An arginine on a target loop lies in the thick of this binding site, met by both a long loop and a strand of the binder. The target is a DUF473 domain-containing protein from Archaeoglobi, and its partner is a 63-residue minibinder.

Target sequence: MKCLVLTGISRNVIEELMRRNIRTIELRSAHNVATALKAEPGDCVFLTPARINDLGRGVSGLVAEVRGKEVMSQSLFYQSPSYIEESELTVVRLMLKPKSLGRLVQVKRGAFLETIEGDVVEMSYFDAR

Starting binder: QRWRRILRLADFLRRFLEENDRGIYDDRDDDYPADRFYLYVTPEGEIYLIVRGRLFRIRLRPQ

Co-folded model of the target and the binder:
Amino acid sequence: MKCLVLTGISRNVIEELMRRNIRTIELRSAHNVATALKAEPGDCVFLTPARINDLGRGVSGLVAEVRGKEVMSQSLFYQSPSYIEESELTVVRLMLKPKSLGRLVQVKRGAFLETIEGDVVEMSYFDAR
Amino acid sequence: QRWRRILRLADFLRRFLEENDRGIYDDRDDDYPADRFYLYVTPEGEIYLIVRGRLFRIRLRPQ
């Protein structure tokens, strides 16, 4: 199945999602923000603690469904004697519902900002502990 | 000259992040060296900077 891939996700966050029915995560890293901007409710995401440079076939992670998205932007102003520069910092919050454990089969990186997609094979969903 | 504006802005954003972007996050990707930035320009002329792993969209106004 095709998923948007989110990297560097804290192991504690992944574990909490596995125990809960739904949780919101806040994405701040540039690659994850760029990837998450493409997400829509109903899409599947693959969450892994693996860093972007460690992605590849066989990487394990959590498959979750996007239940909501909030894009938050903050404007920053750099002032000089002759001009003002505006910068916009973007953060994305995704409300996620966990589905299953999975492994990456293939990774596809976008040309712009290295947005990340992957082909994922689903495995067993949450072992109760 | 335009490059100098970008360098000053990148340095300002780096300092902002050093002062304000602390703590533990839900995601963390440390592949971005702290002393570097990355520049992307779209075909439409939009400018993006990645500074300390954070994504900024910027607009440079003509003088």

That arginine is target R28. Nearby, the binder's third strand pairs with target residues E86 to T90, while its helix covers target L76 to Y78. All structures and binding changes here are computed, and none has been checked by measurement.

## Design 1: L13H

With L13H in the helix, predicted affinity falls. Leucine rests against target S87, and histidine keeps that contact and adds a hydrogen bond. However, the helix loses polar links to target E85 and Y83, so the ring may disturb how it sits.

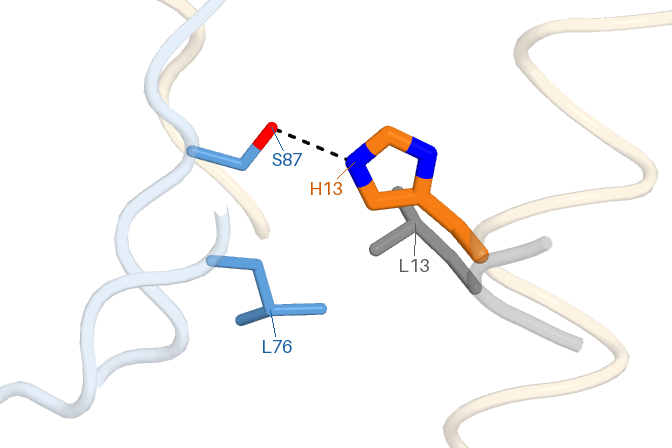
L13H beside target L76 and S87, with the old side chain gray, the new one orange and target residues blue. Throughout, dashed lines are the polar contacts of just the one model drawn; the text goes by what most predictions agree on, which may be fewer bonds.

## Design 2: D29I and I58R

Computed binding goes up with D29I and I58R, and this becomes the working design. In the long loop, aspartate 29 only grazes target S29, whereas isoleucine lies against both R28 and S29 of the target. On the third strand, arginine 58 trades contact with target S87 for a salt bridge to target E85. Either change could be responsible.

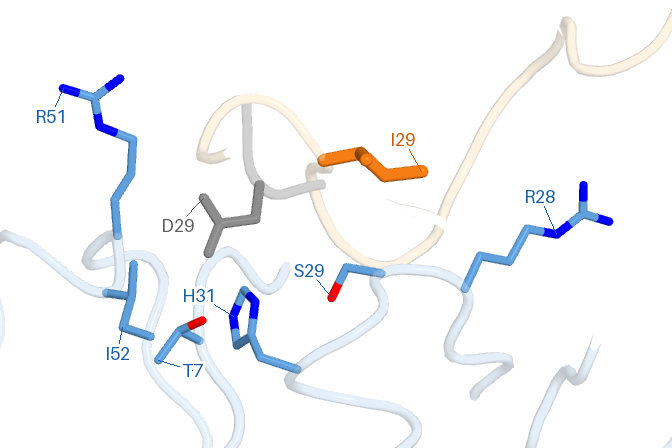
D29I among target R28, S29, H31 and R51.

## Design 3: R58I

The reversal R58I leaves predicted affinity about level. The bridge to target E85 disappears and contact with target S87 returns. That points to the nonpolar side chain at binder position 29 as the main source of the previous gain. The working design keeps R58.

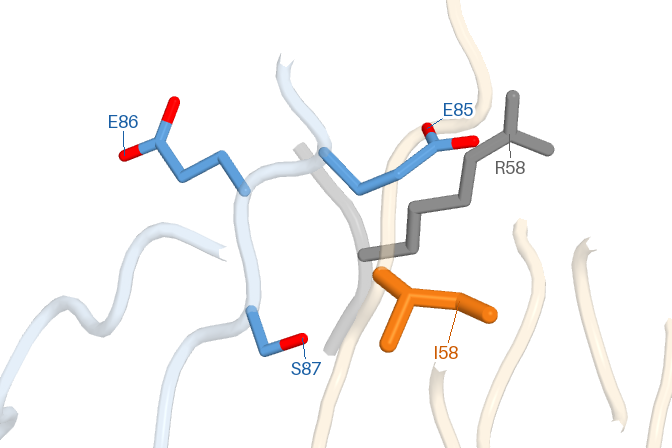
R58I beside target E85, E86 and S87.

## Design 4: F16W, D26A and Y40V

Predicted affinity rises with F16W, D26A and Y40V, and all three carry forward. On the helix, phenylalanine 16 touches target L76, while the larger tryptophan also reaches target Q74 and L89. Alanine 26 keeps the loop against target V13 and I25 and bonds backbone to backbone with target E26. On the first strand, valine 40 meets target F112 and L113, as tyrosine does. The wider aromatic surface plausibly helps, but its effect is not isolated.

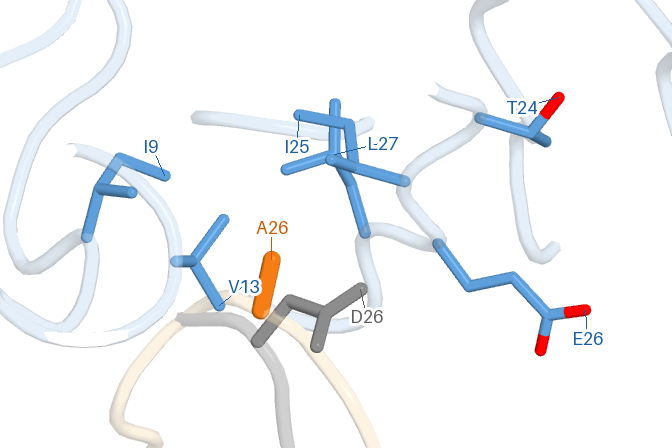
D26A near target V13, I25 and E26.

## Design 5: R28D

R28D in the binder's loop sends computed binding up and joins the working design. The old arginine bonds to the backbone of target P49, but holds its positive charge close to target R51. Aspartate preserves the backbone hydrogen bond to target G8 and nestles against that glycine. Relief of charge repulsion is the likely benefit.

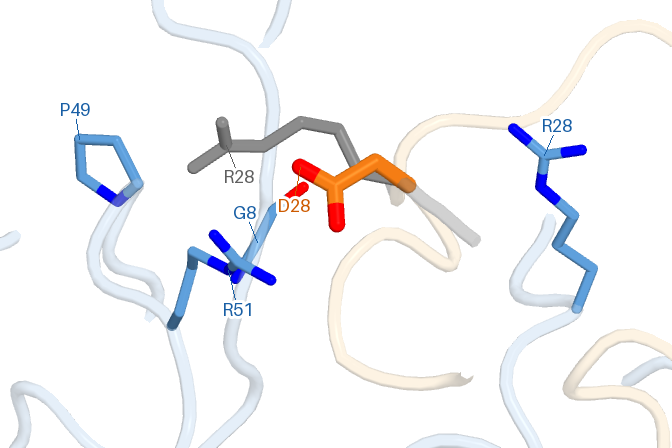
Binder R28D with target G8, P49 and R51.

## Design 6: I50M and L55Y

Pairing I50M with L55Y makes predicted affinity fall sharply. On the second strand, methionine 50 retains isoleucine's contact with target A30. On the third, leucine 55 also touches A30, while tyrosine extends to target V33, A34, L37 and L113. Meanwhile the binder's loop loses contacts at target G8 and I52, hinting that the added bulk has a cost elsewhere.

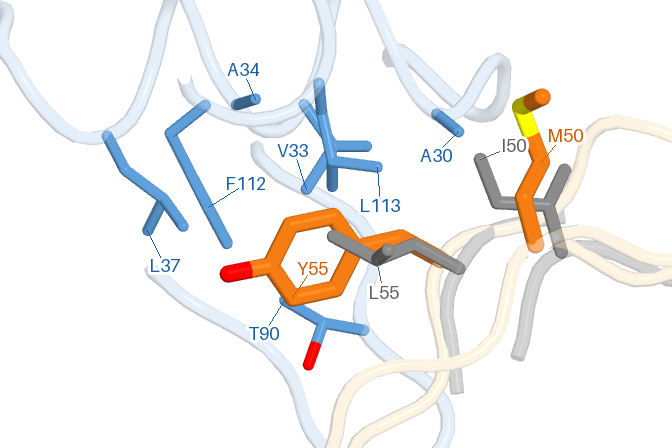
L55Y and I50M near target A30, V33, A34 and L113.

## Design 7: Y32N

Computed binding goes down with the loop substitution Y32N. Tyrosine leans on target H31 and hydrogen-bonds to both its side chain and its backbone. Asparagine makes no lasting contact, probably because it is too short to reach.

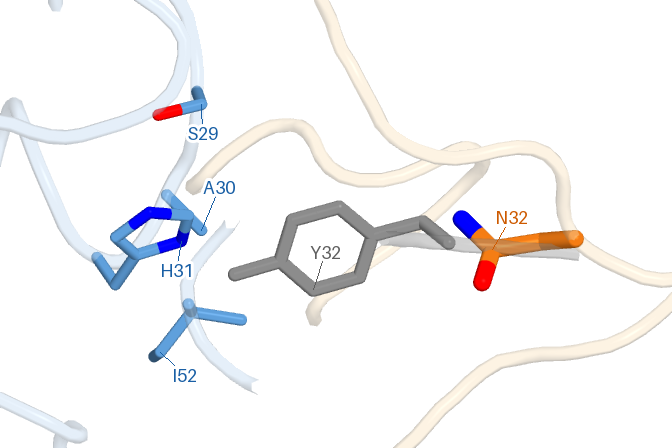
Y32N near target H31 and I52.

## Design 8: F56W

F56W leaves computed binding essentially unchanged, and the working design keeps phenylalanine. From the third strand, either ring covers target L76, S87 and L89. The smaller one appears sufficient for this largely nonpolar patch.

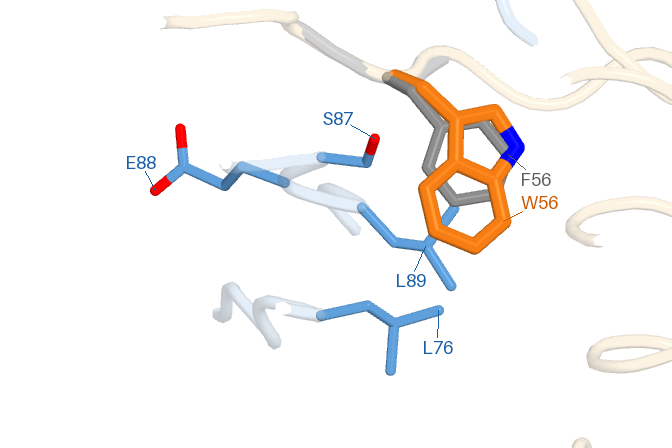
F56W against target L76, S87 and L89.

## Design 9: L13K, A26L and Y32H

With L13K, A26L and Y32H together, predicted affinity falls steeply. No reliable bound arrangement emerges, so the new contacts cannot be read. Lysine might put an unwelcome charge where the helix meets target L76, leucine might crowd the loop at target V13 and I25, and histidine might lose tyrosine's hold on target H31.

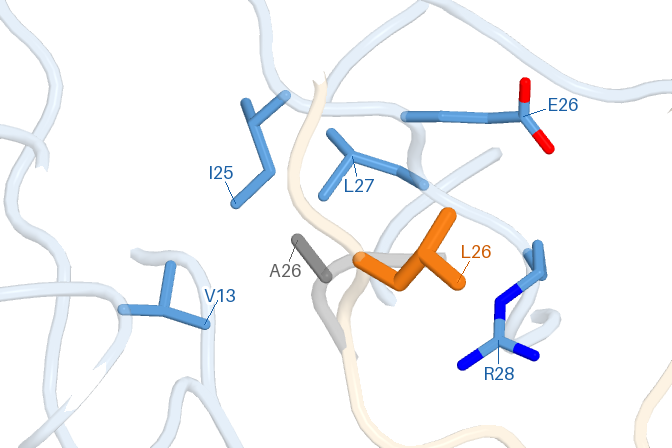
A26L with target V13, I25 and E26.

## Design 10: R61F

Predicted affinity holds steady with R61F, which is not kept. Arginine in the binder's tail only brushes target I84, and phenylalanine finds no stable partner. A nonpolar ring presumably offers little without a surface to cover.

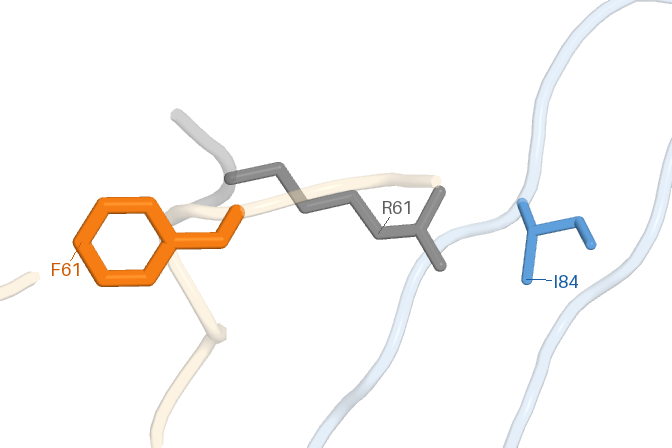
R61F near target I84.

## Design 11: I50L, R54A and L55I

The strand substitutions I50L, R54A and L55I drive computed binding far down. Positions 50 and 55 still touch target A30, although isoleucine 55 lacks leucine's backbone hydrogen bond to target T90. Arginine 54 lies along target R28 and L89 and bonds to the former's backbone, while alanine scarcely reaches either. Binder Y32 also loses its bonds to target H31. Any of these losses could contribute.

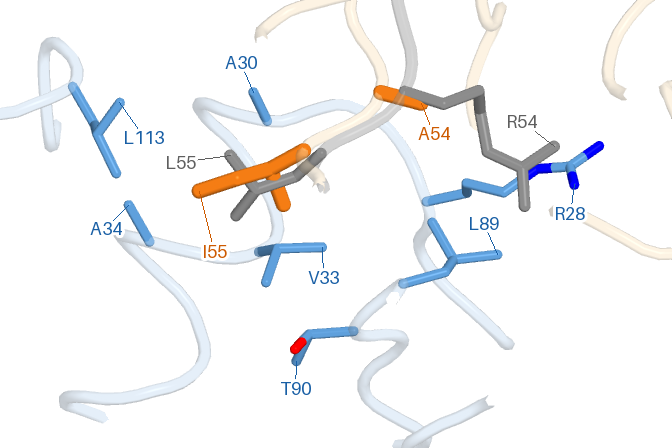
L55I and R54A among target R28, A30, L89 and T90.

## Design 12: A26D and R58V

A26D with R58V makes little difference to predicted affinity, so neither is adopted. Aspartate 26 keeps the loop on target V13 and I25 and adds a salt bridge to target R23, while valine 58 gives up the bridge to target E85. The effects could cancel, but design 3 suggests that the latter bridge matters little, so both positions may simply tolerate these swaps.

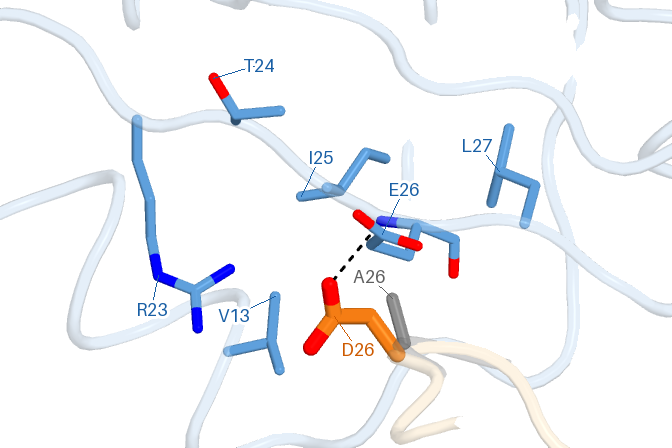
A26D near target V13, R23 and I25.

## Design 13: L9F and V40N

Predicted affinity falls when L9F accompanies V40N. On the helix, leucine 9 touches target E85, and phenylalanine adds target Y78, E86 and S87, though neighboring binder residues lose contacts there. Asparagine 40 stays by target L113 but loses target F112. A polar amide probably suits that greasy patch poorly, though crowding along the helix could also matter.

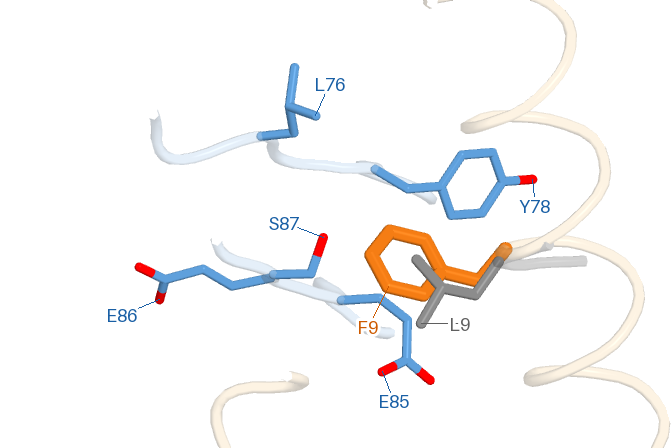
L9F beside target Y78, E85, E86 and S87.

## Design 14: G53L

Computed binding goes down sharply with G53L. This glycine, in the turn before the third strand, makes a backbone hydrogen bond with target A30. Leucine keeps the bond, but the binder shifts and its long loop loses contacts at target G8 and I52. The turn may need a backbone shape that glycine adopts more easily.

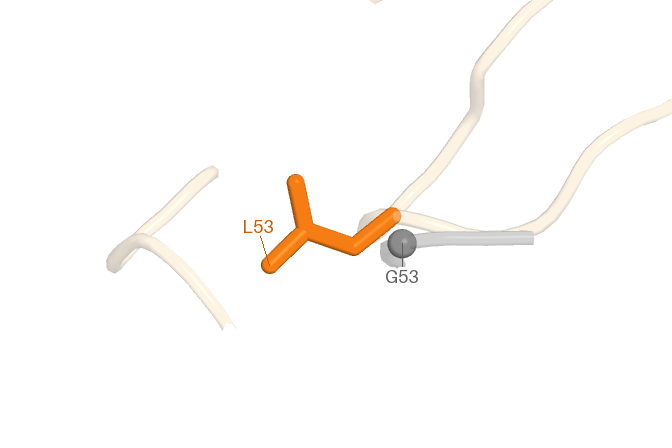
G53L, with no target residue close enough to draw.

## Design 15: L55Y

On its own, L55Y makes predicted affinity fall. Tyrosine again reaches beyond target A30 to V33, A34, L37 and L113, and the backbone bond to target T90 survives. The contacts do not explain the loss, though burying a bulky ring with a polar hydroxyl may be costly. The steeper fall in design 6 suggests that I50M adds a penalty there.

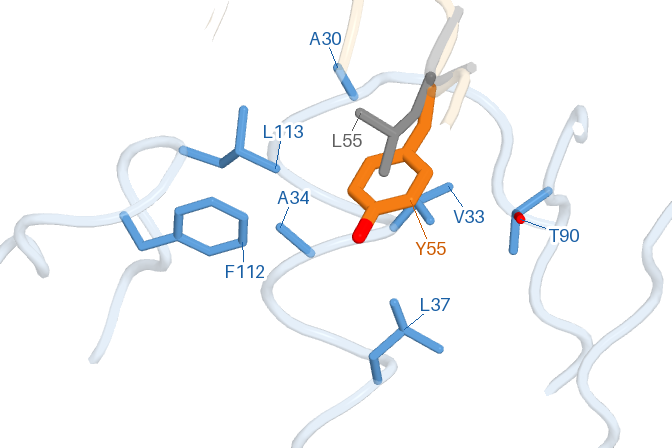
L55Y among target A30, V33, A34, L37 and L113.

## Design 16: L17V, Y48R and I50F

Combining L17V, Y48R and I50F takes computed binding down a long way. Helix position 17 has little contact before or after. On the second strand, arginine 48 gives up tyrosine's contact with target L113, and phenylalanine 50 spreads from target A30 to A34 and E114. Lost nonpolar contact and extra bulk are both plausible causes.

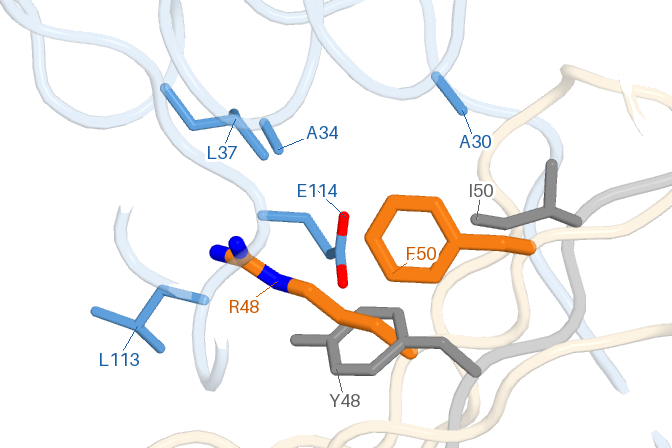
I50F and Y48R near target A30, A34, L113 and E114.

## What the target wants

The best overall is design 5, whose predicted affinity rises far above that of the start. It carries F16W, D26A, R28D, D29I, Y40V and I58R.

Final binder: QRWRRILRLADFLRRWLEENDRGIYADDIDDYPADRFYLVVTPEGEIYLIVRGRLFRRRLRPQ

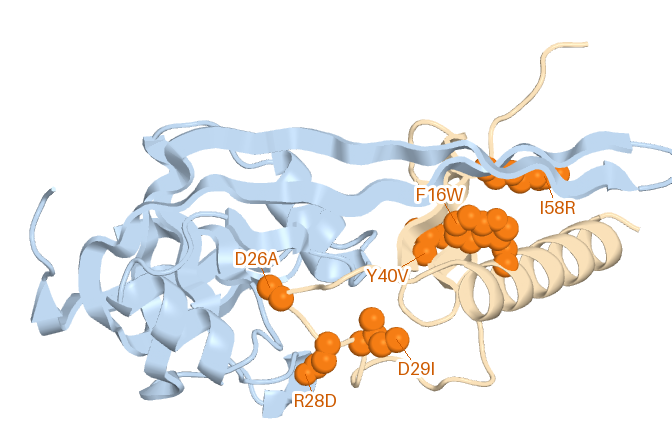
The final complex, with the target pale blue, the binder pale orange and side chains that differ from the start as orange spheres.

The predictions favor a binder anchored by backbone hydrogen bonds from its third strand and long loop. In that loop, they prefer aspartate to arginine at 28 near target R51, nonpolar isoleucine at 29 against target R28, and tyrosine at 32 for target H31. Around target L76 and L89, they favor leucine at 13 and aromatic rings at 16 and 56. Glycine belongs at 53, and leucine at 55 beside target A30.

Evidence from combined substitutions, which is less certain, supports keeping binder I50 and R54, along with V40 and Y48 at the nonpolar patch formed by target F112 and L113. Positions 58 and 61 appear tolerant, and 26 accepts alanine or aspartate.

The predictions argue against positive charge near target R51, polar replacements at binder 13, and larger side chains around target A30, even when they touch more of the target.